The site on the putative ribosomal N-acetyltransferase YdaF from Micrococcales posed a mixed chemical problem. An exposed β-strand offered backbone groups for hydrogen bonding, but its aliphatic side chains lay among charged, mostly acidic residues. A binder had to cover the nonpolar surface while leaving those charges solvated or paired.

Target sequence: METVALITERLVLRAPTSADVEAIEAACQDPEIPRWTTVPSPYTRADAEDFVRLVEGWWADGKETVWGIFADGRLIGMIGLHDIEDHHTGGHAEIGFWVVASARGKGYILEAARAVIDWGFAELGLVRITWRAVAGNVPSARTARALGFRYEGLQRQALTSPRGRDDGWFAGLLPSDDRTPVDWPVL

Starting minibinder, 91 residues: MDYRFEMPDLDDPEAYAIVEADEEITIIIVTYYYYDEGEPKWTRLVARKYRPGVFVLNLAGHPDLKEEVIERIRRIVRRAAARLEEERRRR

Modelled complex:
Amino acid sequence: METVALITERLVLRAPTSADVEAIEAACQDPEIPRWTTVPSPYTRADAEDFVRLVEGWWADGKETVWGIFADGRLIGMIGLHDIEDHHTGGHAEIGFWVVASARGKGYILEAARAVIDWGFAELGLVRITWRAVAGNVPSARTARALGFRYEGLQRQALTSPRGRDDGWFAGLLPSDDRTPVDWPVL
Amino acid sequence: MDYRFEMPDLDDPEAYAIVEADEEITIIIVTYYYYDEGEPKWTRLVARKYRPGVFVLNLAGHPDLKEEVIERIRRIVRRAAARLEEERRRR
């Protein structure tokens, strides 16, 4: 599919391009990003170049939708729908995101994720969006809870990364859900 | 289009937009006029209302558009949408 941009109160969400390579490389120097995600560490310019090239192909093939999160014209994070399943009974995707330290605690990821979730349900015909994270990633879990995801459990050794295997926390969101946050046992 | 008006860019006194919208305000067309390094430029983008406060833009035809210009257009679209919704309610 062609790329789309989303405009929110404070953000532009748009697909990263080759013009963003330096900003992506700089943003991914934040050590908390590879601690909780599959982003390589140390992060190099070649990693950013490869990422931008992959993103173009993923959009085109409908496999993943990836947006840079821009606040006041500056890249502050990344958000996407991954492992998109196109199925005649309704699709599925996993939401993933990160934000740089200087942009945390400002509600940016909630604002971005609400737009992406609404878009994914409406345009991709998703009947479920999954959130998952390495168990112990409390900031990400609090974000998912605030978005209205329903906690579904811990799966032992379910997640892989360059660091090895980790236990995973899992949650789901359906288009019909009331997005009023509920308590999670792990928070 | 059922609405058409000029809207200044509050962050650049030399820039402005012509805004057009349909009666239901589901499509907002922004033609943005500005200067880039002293050169007069313009761009025309279609914003489709997706949810209250959320718009979709197709940037595929605008690969050279600078991020600061996209941010200016975001602010214009949001101001235009607020103005249009107010005008629609008064009708």

All structures and binding outcomes described here came from computational prediction and assessment of the complexes, and none was measured.

In the starting model, binder strand 5 paired with the target strand at A5 and I7. On one flank, binder strand 4 met the target helix carrying D118, W119 and E123. On the other, binder helix 1 lay across target I7, V12 and R14. Each candidate carried one binder mutation and was compared with the parent sequence, meaning the best design at that point.

I70L, in helix 1, had a strongly negative predicted effect. The isoleucine had rested against target V12, whereas the leucine candidate could not be placed reliably on the target. Because these side chains are isomers, shape within this particular helix environment probably mattered more than hydrophobicity. The mutation was dropped.

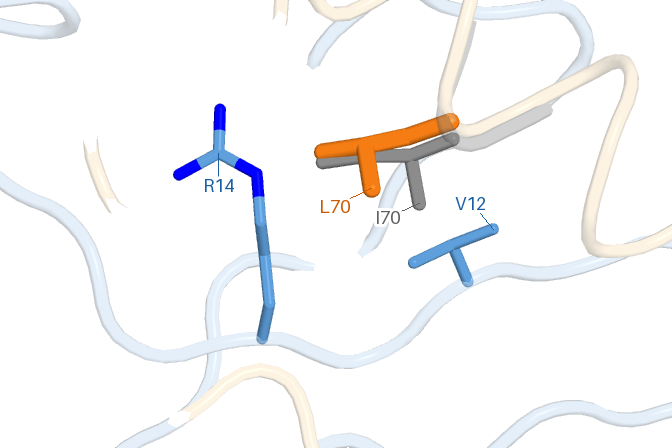
I70L overlaid on the parent pose near target V12 and R14, with the old side chain gray, the new one orange and target residues blue. Here and below, any dashes link polar atoms that lie close in one sampled model; only those that persist from model to model count as bonds in the text.

V56W, in strand 5, gave a much poorer predicted binder. Valine had fitted against target V4 and L6, and with tryptophan no dependable binding arrangement emerged. The indole was plausibly too large for the space beside the paired strands, and valine stayed.

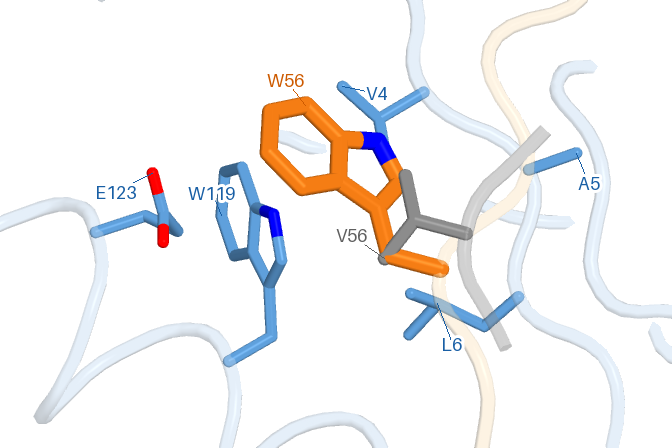
V56W with target V4, A5, L6, W119 and E123.

For R74I, in helix 1, the predicted effect was strongly negative. Arginine had stretched over target I7, R10, L11 and V12 and hydrogen-bonded to the backbone of T8 and E9. The candidate's docking was too uncertain to assign contacts. A rigid, β-branched side chain may have suited neither the helix nor its approach to the target.

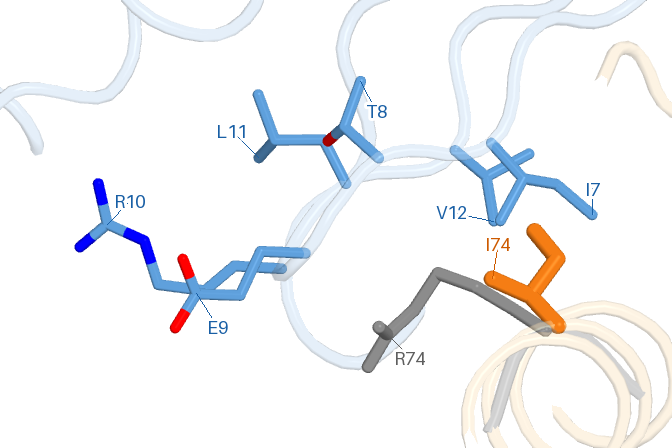
R74I overlaid on the parent pose, beside target residues I7 through V12.

L57V, in strand 5, produced a better predicted binder and entered the parent sequence. Like leucine, valine hydrogen-bonded through its backbone to target A5 and touched target I7, so the contacts did not explain the gain. Valine's preference for β-structure may have steadied the pairing strand.

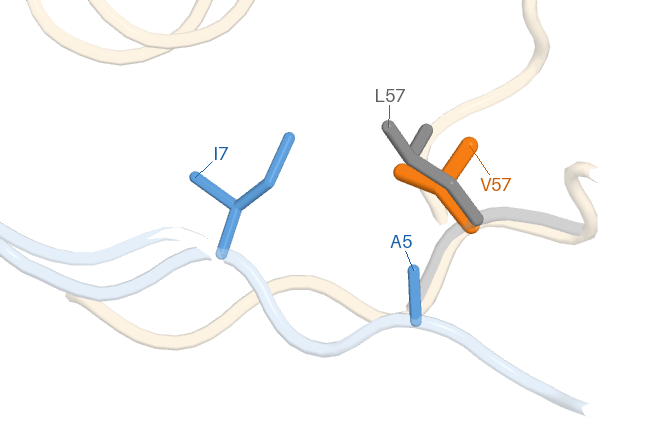
L57V with target A5 and I7.

R74A had a strongly positive predicted effect and was carried forward. Alanine kept only the contact with target I7, giving up R10, L11, V12 and a hydrogen bond to the E9 backbone. Elsewhere, binder V56 reached target W119 and binder A60 reached target E2. Binder I70 drew away from target V12, while binder E67 left target F70 and G73 and came near the like-charged D20. A small, helix-favoring residue apparently let the interface resettle in a way that arginine and isoleucine had not allowed.

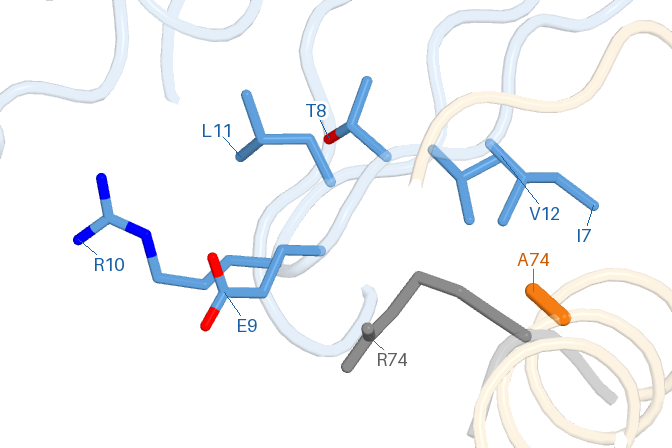
R74A beside target residues I7 through V12.

With A60L, in the loop after strand 5, the candidate was a much poorer predicted binder. Leucine touched target E2 as alanine had, and binder R48 even gained a salt bridge to target E123. The contacts left the decline unexplained, although a larger hydrophobe may have been ill suited to a loop beside a carboxylate.

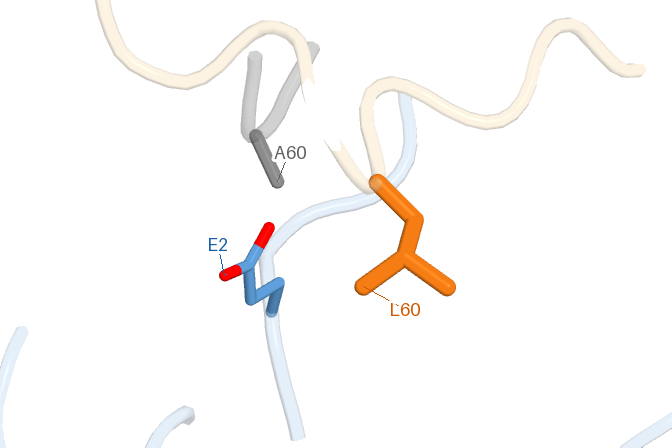
A60L with target E2.

I70L, now made alongside V57 and A74, had a positive predicted effect and was retained. Isoleucine had only grazed target V12 and R14 in this parent sequence, whereas leucine settled against both. The rearrangement accompanying R74A had probably left a gap that suited leucine's shape. The same mutation thus had opposite outcomes in different backgrounds.

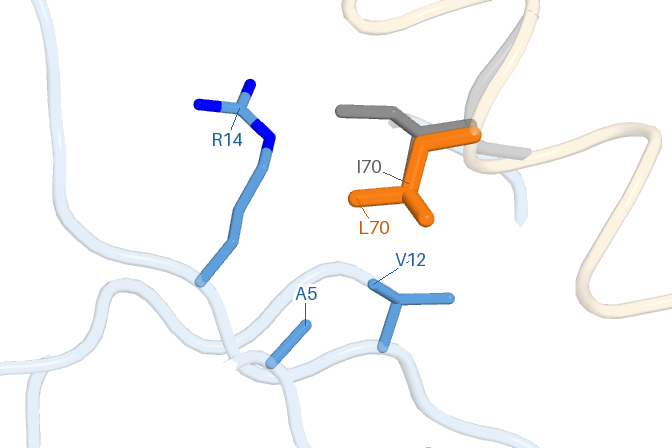
I70L with target A5, V12 and R14.

The predicted effect of R78N, farther along helix 1, was negative. Arginine had lain against target I7 and E9 while hydrogen-bonding to the backbone of T8, E9 and L11. Asparagine preserved only the bond to T8, presumably because its short side chain could not span this target turn.

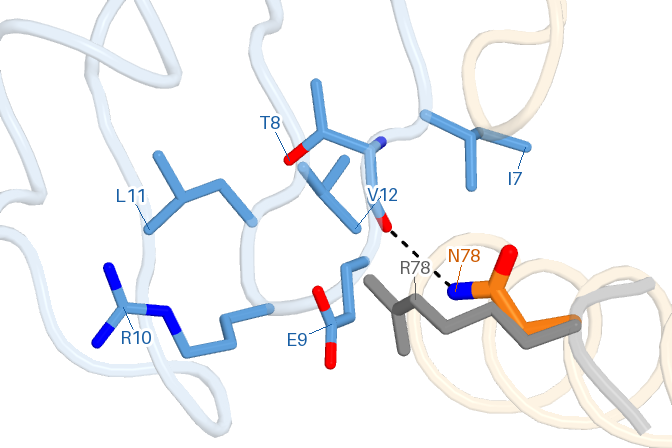
R78N beside target residues I7 through V12.

V54W, in strand 5, yielded a poorer predicted binder. Valine had contacted target A115, and tryptophan added target T8, E111 and R14. Binder Y50 lost its packing and hydrogen bond with target E123 and bonded to the A115 backbone instead, while binder N58 gained a hydrogen bond to target E2. The bulky ring may have disturbed neighboring packing enough to offset its wider footprint.

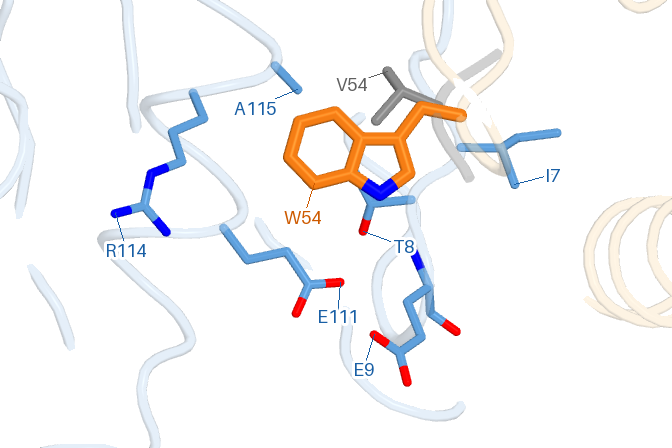
V54W with target residues including T8, E111, R114 and A115.

E71M, in helix 1, was strongly negative in its predicted effect. Glutamate had touched target V12 and G73 and hydrogen-bonded to the G73 backbone, but methionine kept only V12. A thioether is a weak substitute for a carboxylate as a hydrogen-bond acceptor, so the helix probably lost a polar anchor on this target loop.

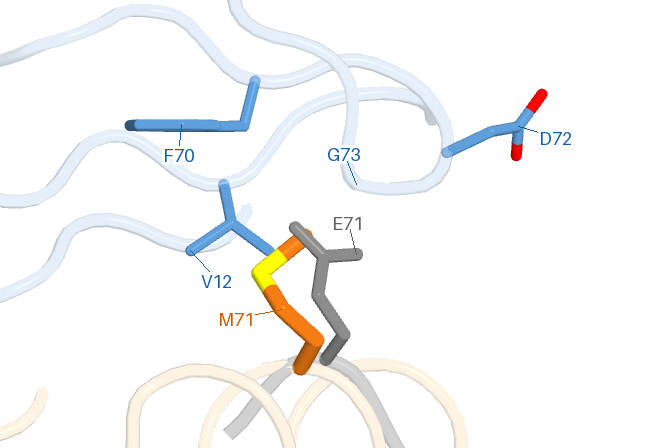
E71M with target V12, F70, D72 and G73.

R78E made the design a much poorer predicted binder. Glutamate still touched target E9 but lost the I7 contact and arginine's hydrogen bonds to the target backbone. A carboxylate cannot donate to backbone carbonyls, and repulsion from target E9 may explain why it fared worse than neutral asparagine.

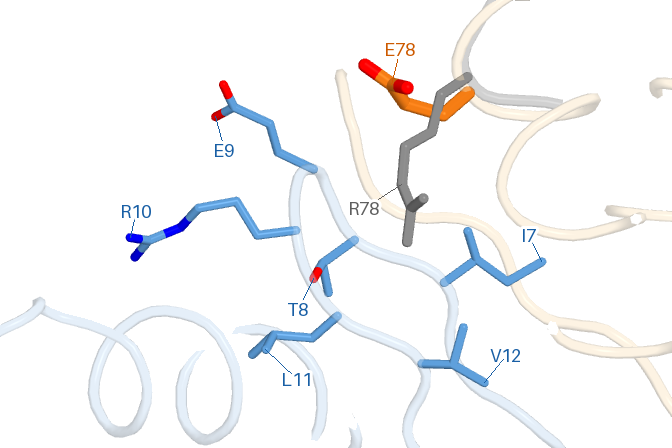
R78E beside target residues I7 through V12.

R78K had a negative predicted effect. Lysine preserved the charge and the packing against target I7 and E9, yet hydrogen-bonded only to the T8 backbone. Binder L59 also lost contact with target A5, as did binder L70 and E71 with target V12. Charge alone seemed insufficient to replace the broad, planar donor group of arginine, which remained in the parent sequence.

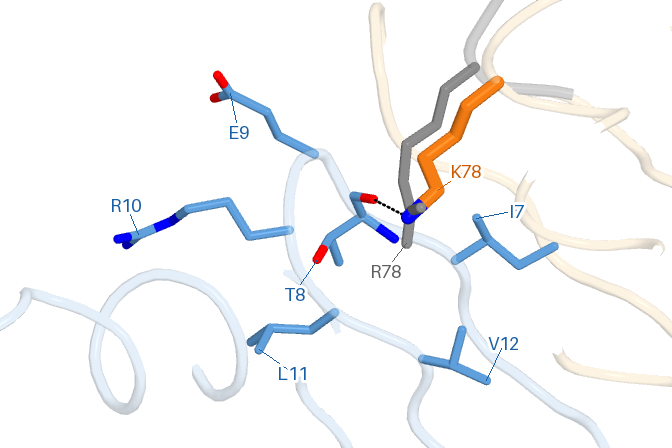
R78K beside target residues I7 through V12.

F55Y, in strand 5, left predicted binding essentially unchanged and was not adopted. Either aromatic residue paired with target I7 through the main chain, an interaction to which the added hydroxyl presumably contributed nothing.

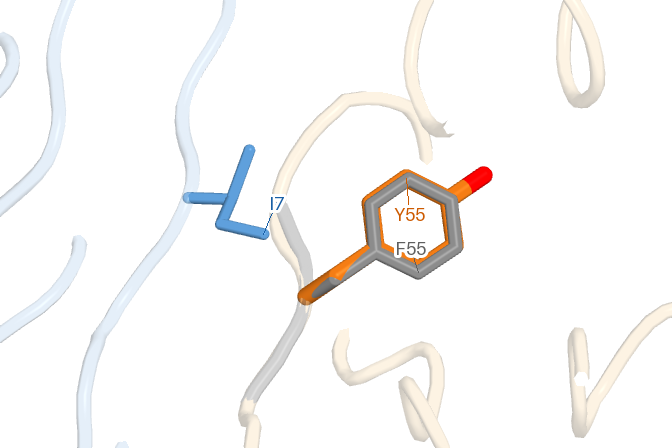
F55Y with target I7.

Y50L, in strand 4, gave a better predicted binder, which became the parent sequence. Tyrosine had contacted target D118, W119 and E123, with a hydrogen bond to the last. Leucine kept D118 and W119, while binder V54 gained contact with target T8 and binder N58 hydrogen-bonded to target E2. A compact hydrophobe against the target helix may have let the adjacent strand seat more closely, outweighing the lost polar contact.

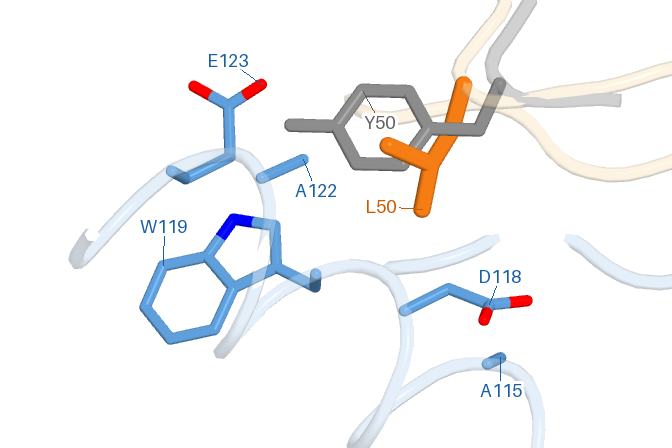
Y50L with target A115, D118, W119, A122 and E123.

For L59V, in the loop after strand 5, the predicted effect was neutral. The main-chain hydrogen bond to target T3 persisted, while side-chain packing shifted from target A5 to T3 and V4. The exchange appeared roughly even, and leucine was kept.

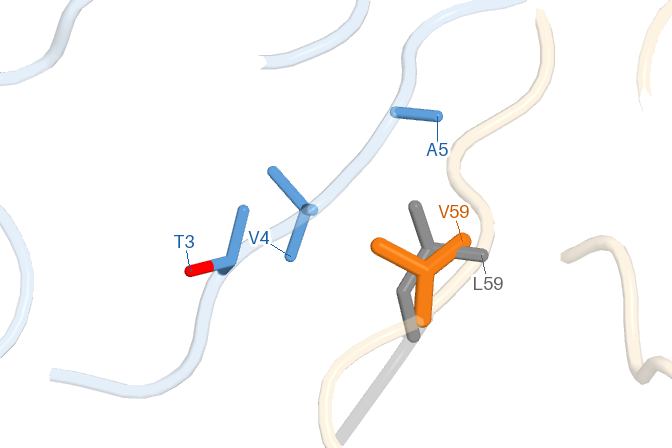
L59V with target T3, V4 and A5.

G53N, in the loop before strand 5, gave a comparable predicted binder and was set aside. Glycine and asparagine alike only skimmed target I7, T8 and E9, suggesting that the new amide found no useful partner.

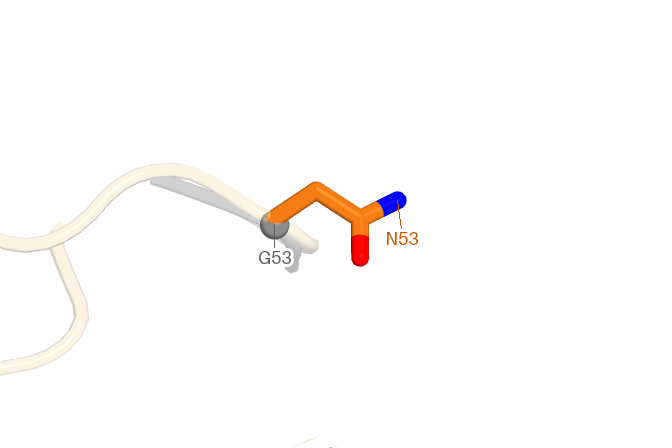
G53N, with no target residue near enough to be drawn.

T31V, in strand 3, made no appreciable difference to predicted binding. Neither residue engaged the target consistently, which probably explained why exchanging a hydroxyl for a methyl group mattered little. Threonine stayed.

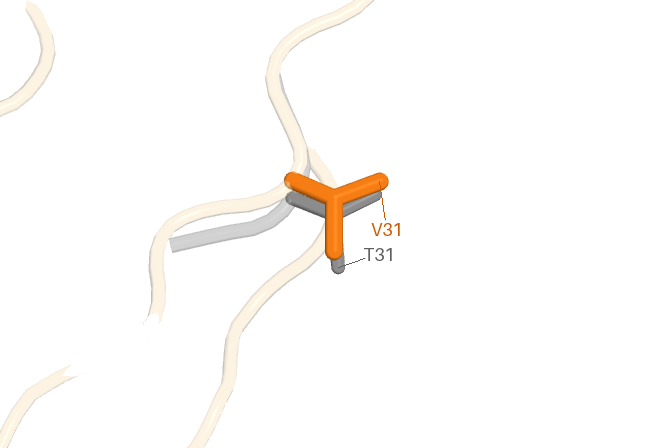
T31V, with no target residue in drawing range.

A80V, in helix 1, had a neutral predicted effect and was not retained. Alanine had made no lasting contact with the target, and the larger valine added none.

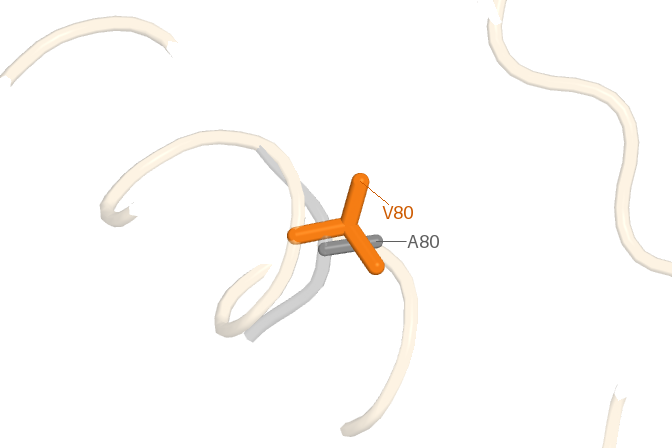
A80V, with no target residue close enough to appear.

The best design overall combined Y50L, L57V, I70L and R74A. It was a much better predicted binder than the starting sequence, and its interface was modelled with confidence.

Final sequence: MDYRFEMPDLDDPEAYAIVEADEEITIIIVTYYYYDEGEPKWTRLVARKLRPGVFVVNLAGHPDLKEEVLERIARIVRRAAARLEEERRRR

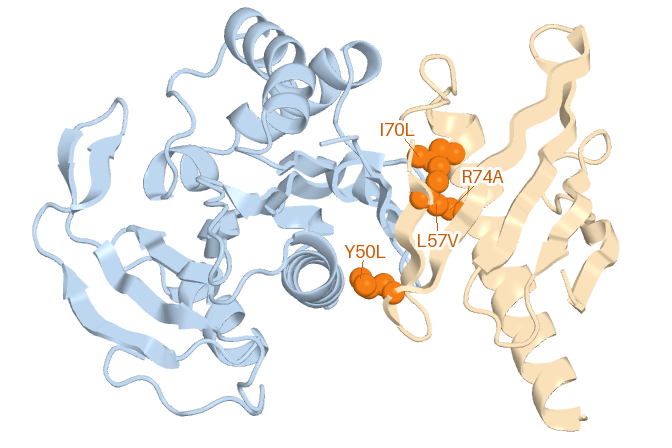
The final complex, with the target pale blue, the binder pale orange and the side chains changed by Y50L, L57V, I70L and R74A as orange spheres.

Taken together, the predictions favored an interface built on strand pairing, with the backbones of binder F55, V57 and L59 bonded to target I7, A5 and T3, respectively. Compact valines suited binder positions 54, 56 and 57, while positions 55 and 59 tolerated conservative changes. Against the target helix, leucine was preferred to tyrosine at binder position 50, flanked by salt bridges from binder R48 and R51 to target E123 and D118.

On binder helix 1, the predictions favored a small alanine at position 74 over target I7 and, once that was present, leucine at 70 against target V12 and R14. Polar side chains that reached the target backbone completed this face, with binder E71 bonded to target G73 and binder R78 to target T8, E9 and L11. The binder changes disfavored by the models were tryptophan at 54 or 56, leucine at 60, methionine at 71, isoleucine or arginine at 74, and every replacement tried for R78, especially the acidic one.